Biochemist: The target is small nuclear ribonucleoprotein E from Microsporidia.

Target sequence: MGGELRSVLPLEKIYDFLSRSIDVEIWEKDMGAKHKGRIVGFDEYMNVVVDGETGRYLLKGDCICAIFGKGTC

Starting nanobody, numbered sequentially: QVQLVESGGGLVQAGGSLRLSCTASGYSVSSLHMAWYRQAPGKERELVAAILTSGRTFYADSVKGRFTISRDNTKNTVSLQMDSLKPEDTAVYYCNALLRERGRLIPTPFWGQGTQVTVSS

Folding the sequences together gives this model.
Amino acid sequence: MGGELRSVLPLEKIYDFLSRSIDVEIWEKDMGAKHKGRIVGFDEYMNVVVDGETGRYLLKGDCICAIFGKGTC
Amino acid sequence: QVQLVESGGGLVQAGGSLRLSCTASGYSVSSLHMAWYRQAPGKERELVAAILTSGRTFYADSVKGRFTISRDNTKNTVSLQMDSLKPEDTAVYYCNALLRERGRLIPTPFWGQGTQVTVSS
């Protein structure tokens, strides 16, 4: 029985994405919206402030499925 | 204006210990996400350890169990205790701070000038 596919990005990577100004793509749970931009703030609950195409907004951590960074090391 | 000043680097034999300190000015360290990065010759700078404003900590896998990041709000410092040092830990260590999130404020990463750590065999 296959389990539900999940991607969990540790806060270490979020710190690094912010400090290096990495472009990210963030996926919401349950096939929700995909967000492109840069992370410009975060807390220990993985709530993130995204600087995206339409401006800056907060994305609640409990809505996030995965965060992908371009050129991550 | 934020300034970060590292100290505590030096030469140590393998298996030894060092304690790095980073003193912040301009902001309270309790208001900053802070981290230590390191850069070895010919390699990219890498995150070693971080401490968030909440006190939550993270470590790179290569140092987990050997390094400990801590914060002293009285001295306005963040320290990295490095135990069981290996020659592979040889690098310039940099203090990094991120401004605490304020929603619509643009965070600015701040870097210290670095302190050399050399671990001889």

Structural biologist: Every structure and binding outcome here is computed, not measured.

Biochemist: Is I106P+P107F likely to strengthen binding?

Structural biologist: Yes, a large gain is predicted, making this the running best. In the binder's CDR3 loop, Phe107 keeps proline's contact with target Leu18, adds Gly41 and Phe42, and forms a backbone hydrogen bond with Val40. Unlike proline, it has a backbone NH to donate, which may help. Binder residue 106 shifts from target Arg56 to Val40.

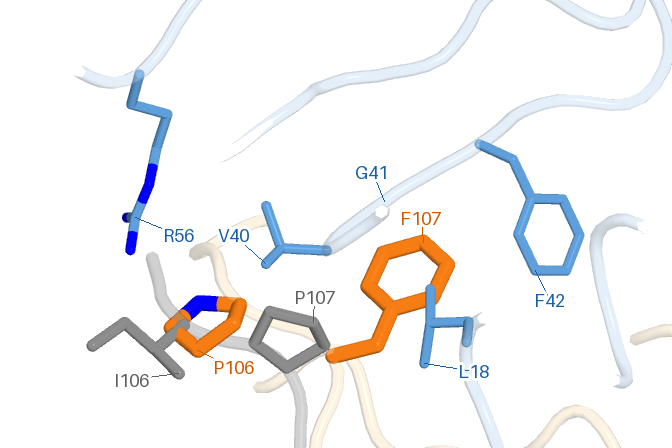
I106P+P107F, with old side chains gray, new ones orange, and target Leu18, Val40, Gly41, Phe42 and Arg56 blue. Here and below, any dashes link polar atoms that lie close in one sampled model; the text goes by what most predictions agree on, which may be fewer bonds.

Biochemist: Does F58S+Y59L make the binder stick better?

Structural biologist: No, predicted binding stays roughly where it was. In CDR2, Ser58 keeps target Leu11 but trades the ring's packing against Glu12 and Tyr15 for a possibly compensating hydrogen bond to Glu12. Binder residue 59 only grazes the target either way.

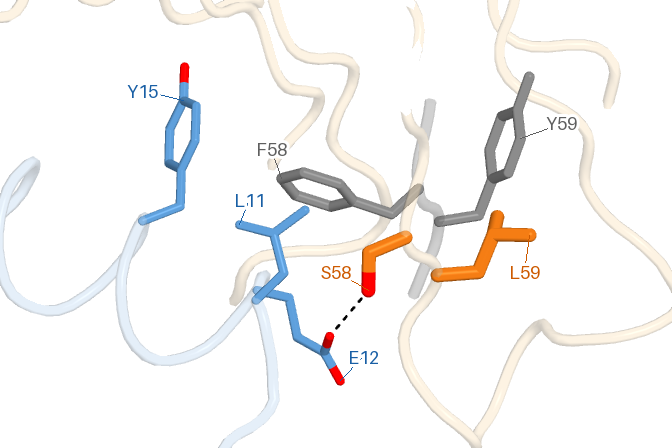
F58S+Y59L beside target Leu11, Glu12 and Tyr15.

Biochemist: Would A97K+L105V be a step backward?

Structural biologist: Yes, predicted binding worsens greatly. In CDR3, Ala97 skims target Tyr15 and Leu105 rests on target Val49. The mutant cannot be placed reliably, so contacts don't explain the loss.

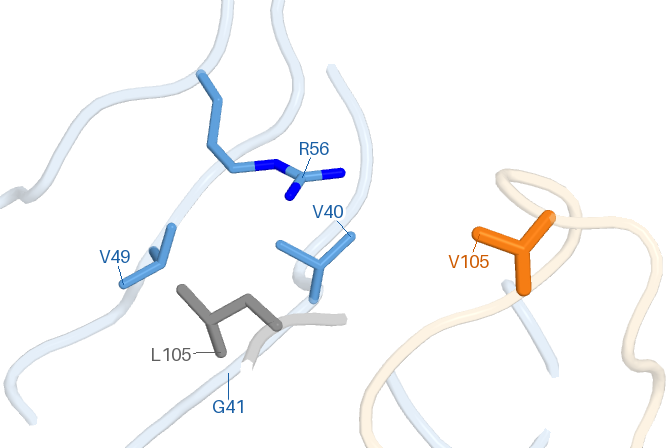
L105V overlaid on the earlier pose, near target Val40, Val49 and Arg56.

Biochemist: Is the binder improved by F58R+N96L?

Structural biologist: It appears not; predicted binding is far weaker, with no dependable pose. The binder gives up Phe58's ring against target Leu11, Glu12 and Tyr15, and Asn96's hydrogen bonds to target Tyr15 and Ser19, which leucine's side chain cannot make.

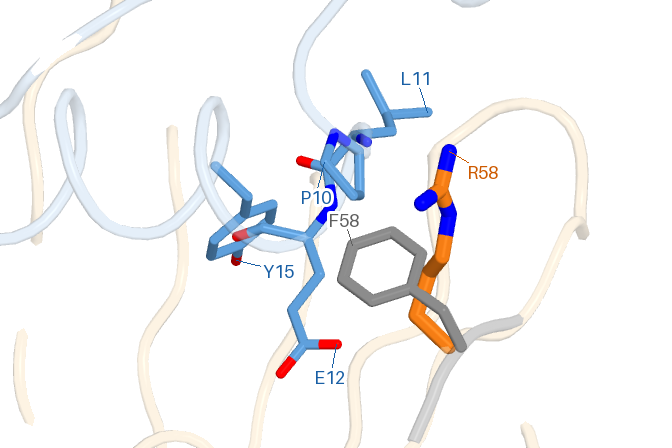
F58R overlaid on the earlier pose, near target Leu11, Glu12 and Tyr15.

Biochemist: My colleague thinks L98I+P109S binds more poorly than the running best. Is that true?

Structural biologist: Yes, the prediction agrees. Binder Leu98 touches target Tyr15, Leu18, Ser19 and Phe42, while isoleucine, branching nearer the backbone, misses Phe42. That may outweigh binder Ser109 adding a hydrogen bond to the backbone of target Ser19, where proline simply packs.

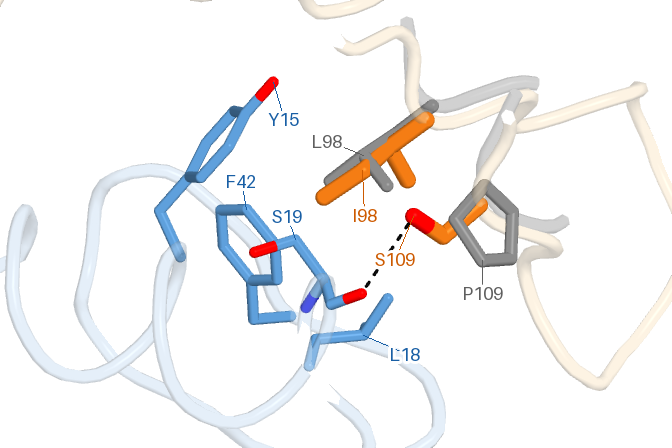
L98I+P109S beside target Tyr15, Leu18, Ser19 and Phe42.

Biochemist: Is R56L+L98P likely to strengthen binding?

Structural biologist: No, it probably weakens it. Binder Arg56's hydrogen bond to the backbone of target Glu44 disappears, and binder Pro98 retains only target Tyr15 and Leu18. Either loss could matter.

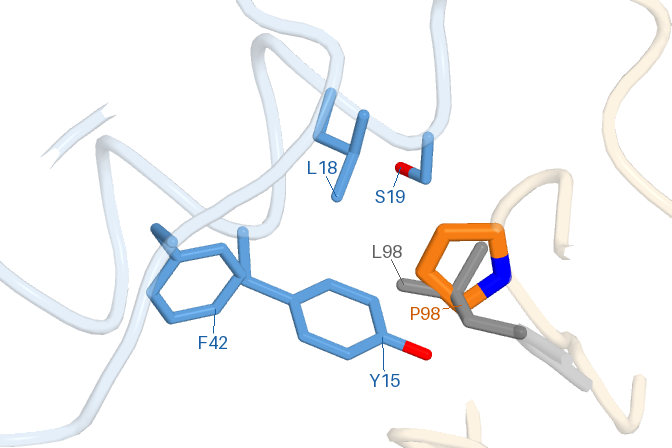
L98P beside target Tyr15, Leu18, Ser19 and Phe42.

Biochemist: Does A35F+F107S give a tighter hold?

Structural biologist: No, predicted binding is much worse, and the mutant's placement is uncertain. Ala35 in CDR1 sits against target Tyr15, where a ring might not fit, while binder Ser107 seems too small and polar to cover target Leu18 and Phe42.

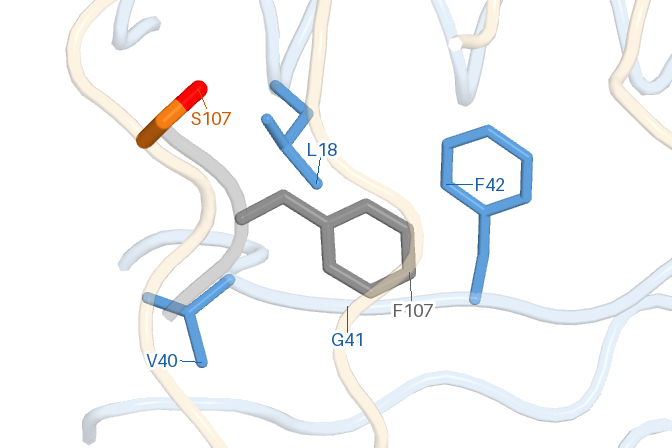
F107S overlaid on the earlier pose, near target Leu18, Val40 and Phe42.

Biochemist: Would A97F+F107N set the binder back?

Structural biologist: Yes, the predicted loss is large, and no trustworthy pose emerges. Polar asparagine may suit the hydrophobic patch under binder Phe107 poorly, but enlarging binder Ala97, near target Tyr15, could also be responsible.

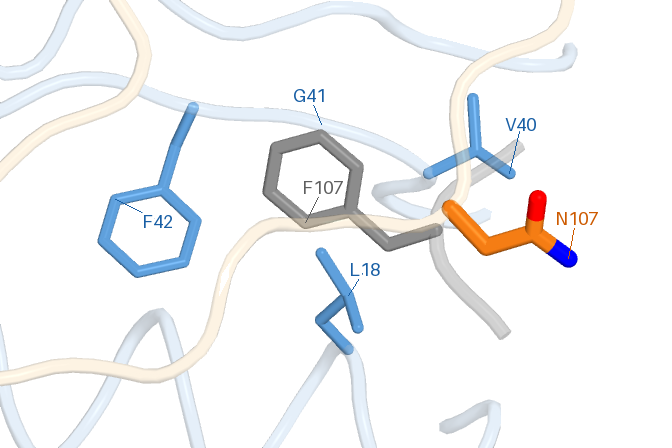
F107N with target Leu18, Val40, Gly41 and Phe42.

Biochemist: Is the binder improved by P106I+F107L?

Structural biologist: It appears so; predicted binding strengthens, and this becomes the running best. Binder Ile106 adds target Val49 to proline's Val40 contact. Binder Leu107 loses target Gly41 but keeps Leu18, Phe42 and the Val40 backbone bond. Nearby, binder Arg100 and Leu105 gain hydrogen bonds to the backbone of target Phe42, suggesting a better-seated loop.

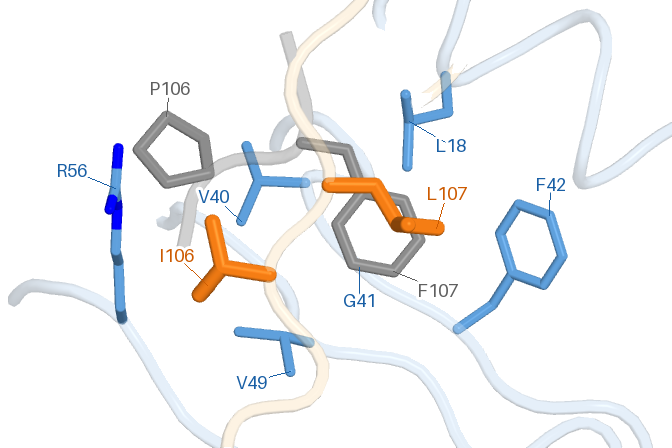
P106I+F107L beside target Leu18, Val40, Phe42 and Val49.

Biochemist: Does S54F+L105M bind more poorly, as my colleague suspects?

Structural biologist: No, predicted binding is comparable. In CDR2, Phe54 exchanges serine's hydrogen bond to target Glu44 for packing against Leu11, Asp43 and Glu44. Binder Met105 loses the backbone bond to target Phe42 but reaches Asn47 and Leu58. Wider packing may offset the lost bonds.

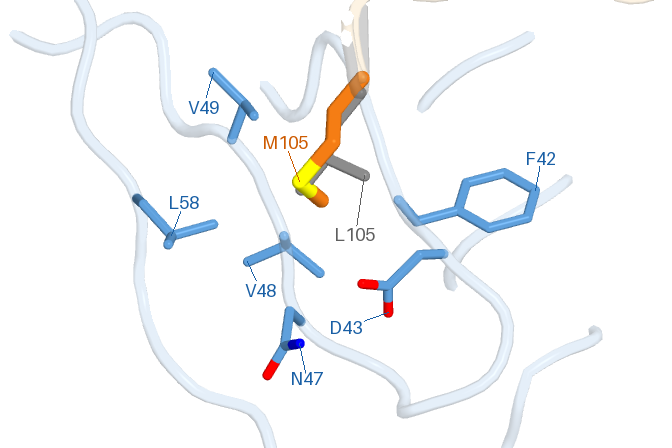
L105M beside target Phe42, Asp43, Asn47, Val49 and Leu58.

Biochemist: Is I106L+L107V likely to strengthen binding?

Structural biologist: No, it is expected to weaken it. Binder Leu106 still meets target Val40 and Val49. Binder Val107 keeps its backbone bond but falls short of target Phe42, the likelier cause.

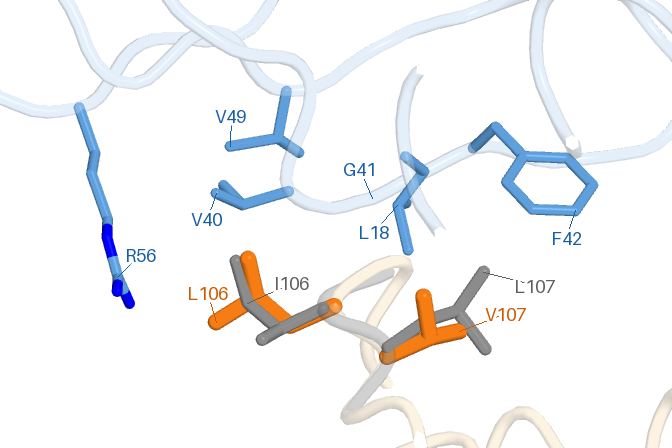
I106L+L107V beside target Leu18, Val40, Phe42 and Val49.

Biochemist: Does L105F+L107V make it stick better?

Structural biologist: No, modelled binding worsens. Binder Phe105 gains target Leu58 but loses the backbone bond to Phe42, and binder Val107 again misses that residue. The repeat suggests valine is too short here.

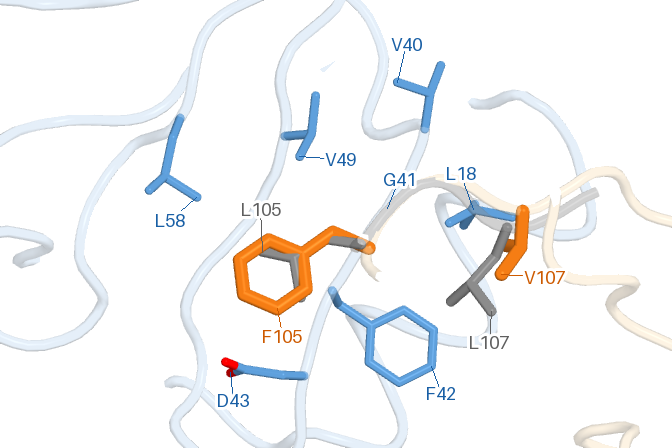
L105F+L107V beside target Leu18, Phe42, Val49 and Leu58.

Biochemist: Would L105K+L107K be a step backward?

Structural biologist: Yes, a large one in the prediction. Both leucines' contacts go: binder Lys105 lies near the similarly positive target Arg56, and binder Lys107 finds no stable partner. Charge seems ill-suited to this largely hydrophobic surface.

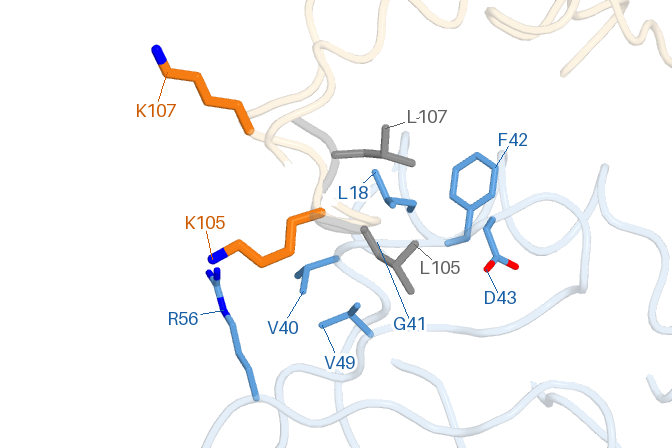
L105K+L107K beside target Leu18, Phe42, Val49 and Arg56.

Biochemist: Is the binder improved by R102S+L107F?

Structural biologist: It appears not; predicted binding hardly changes. Binder residue 102 makes no lasting contact in either form. Binder Phe107 keeps leucine's contacts and adds target Gly41, so the two side chains look about equally suitable.

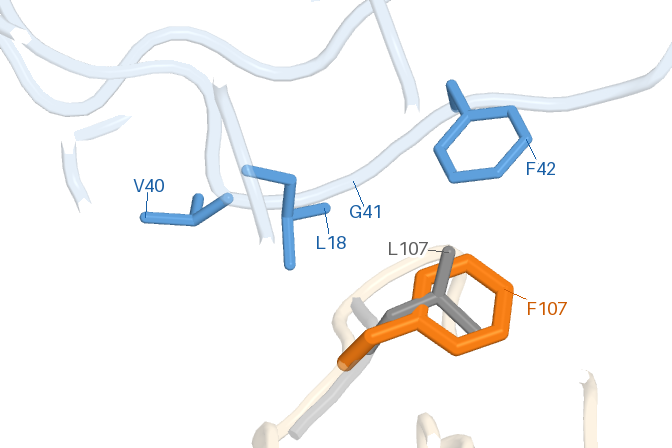
L107F beside target Leu18, Val40, Gly41 and Phe42.

Biochemist: My colleague expects F58K+L105P to bind more poorly. Does it?

Structural biologist: No, computed binding is comparable. Binder Lys58 loses target Leu11 but stays against Glu12. Binder Pro105 keeps target Val49 while losing Asp43 and the Phe42 backbone bond, which therefore seems dispensable.

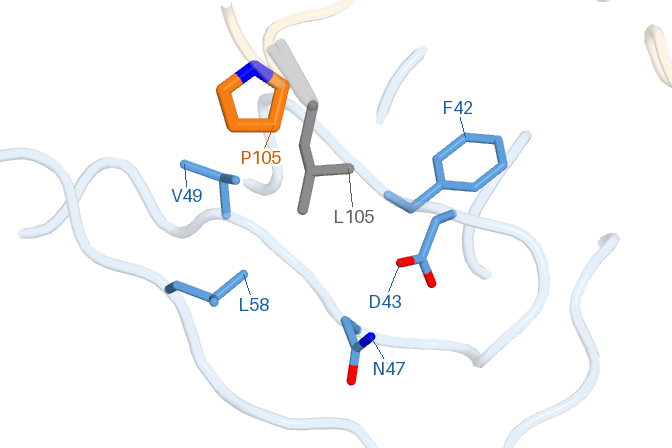
L105P beside target Phe42, Asp43 and Val49.

Biochemist: Is L98G+L107F likely to strengthen binding?

Structural biologist: No, it probably weakens it greatly. Binder Gly98 merely brushes target Tyr15, abandoning Leu18, Ser19 and Phe42, and binder Phe107 also misses Phe42 here. Since phenylalanine is tolerated in other mutants, glycine is the likelier cause.

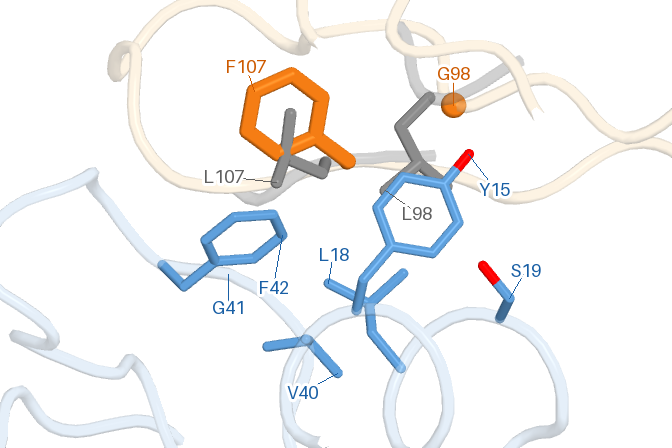
L98G+L107F beside target Tyr15, Leu18, Ser19 and Phe42.

Biochemist: Does R56M+F58E improve its grip?

Structural biologist: No, predicted binding gets worse. Binder Glu58 loses target Leu11 and puts negative charge beside Glu12, so repulsion is plausible. Binder Arg56 has only marginal contacts in the running best, and methionine keeps none.

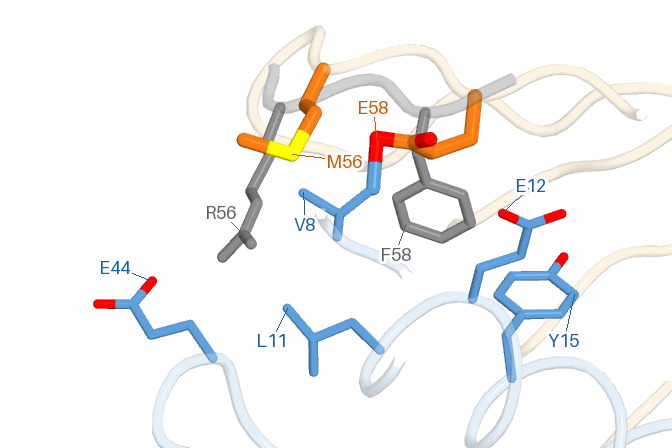
R56M+F58E beside target Leu11, Glu12, Tyr15 and Glu44.

Biochemist: Which design is best overall?

Structural biologist: The one carried forward from P106I+F107L: QVQLVESGGGLVQAGGSLRLSCTASGYSVSSLHMAWYRQAPGKERELVAAILTSGRTFYADSVKGRFTISRDNTKNTVSLQMDSLKPEDTAVYYCNALLRERGRLILTPFWGQGTQVTVSS

Because binder residue 106 returns to isoleucine, P107L is the only net mutation, and it accounts for a large predicted gain over the start.

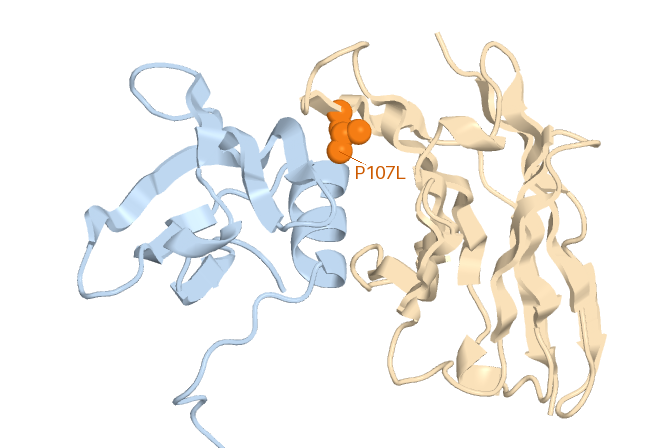
The final complex, with the target pale blue, the binder pale orange and P107L as orange spheres.

Biochemist: What does this target want from a binder?

Structural biologist: The predictions favor hydrophobic CDR3 side chains that reach both target Leu18 and Phe42: leucine at binder position 98, and leucine or phenylalanine at 107, with a backbone bond to target Val40. Binder Ile106 covers target Val40 and Val49. Along the target helix, Tyr15 lies against binder His33 and Ala35 and hydrogen-bonds to binder Asn96, while target Asp16 bonds to framework Tyr37.

Binder positions 58 and 105 tolerate some variety. The predictions disfavor shrinking or rebranching 98, proline or short or polar residues at 107, lysines at 105 and 107 together, and negative charge facing target Glu12. Mutants with bulk at binder 35 or 97, or leucine at 96, also fare badly, though paired mutations leave the individual blame uncertain.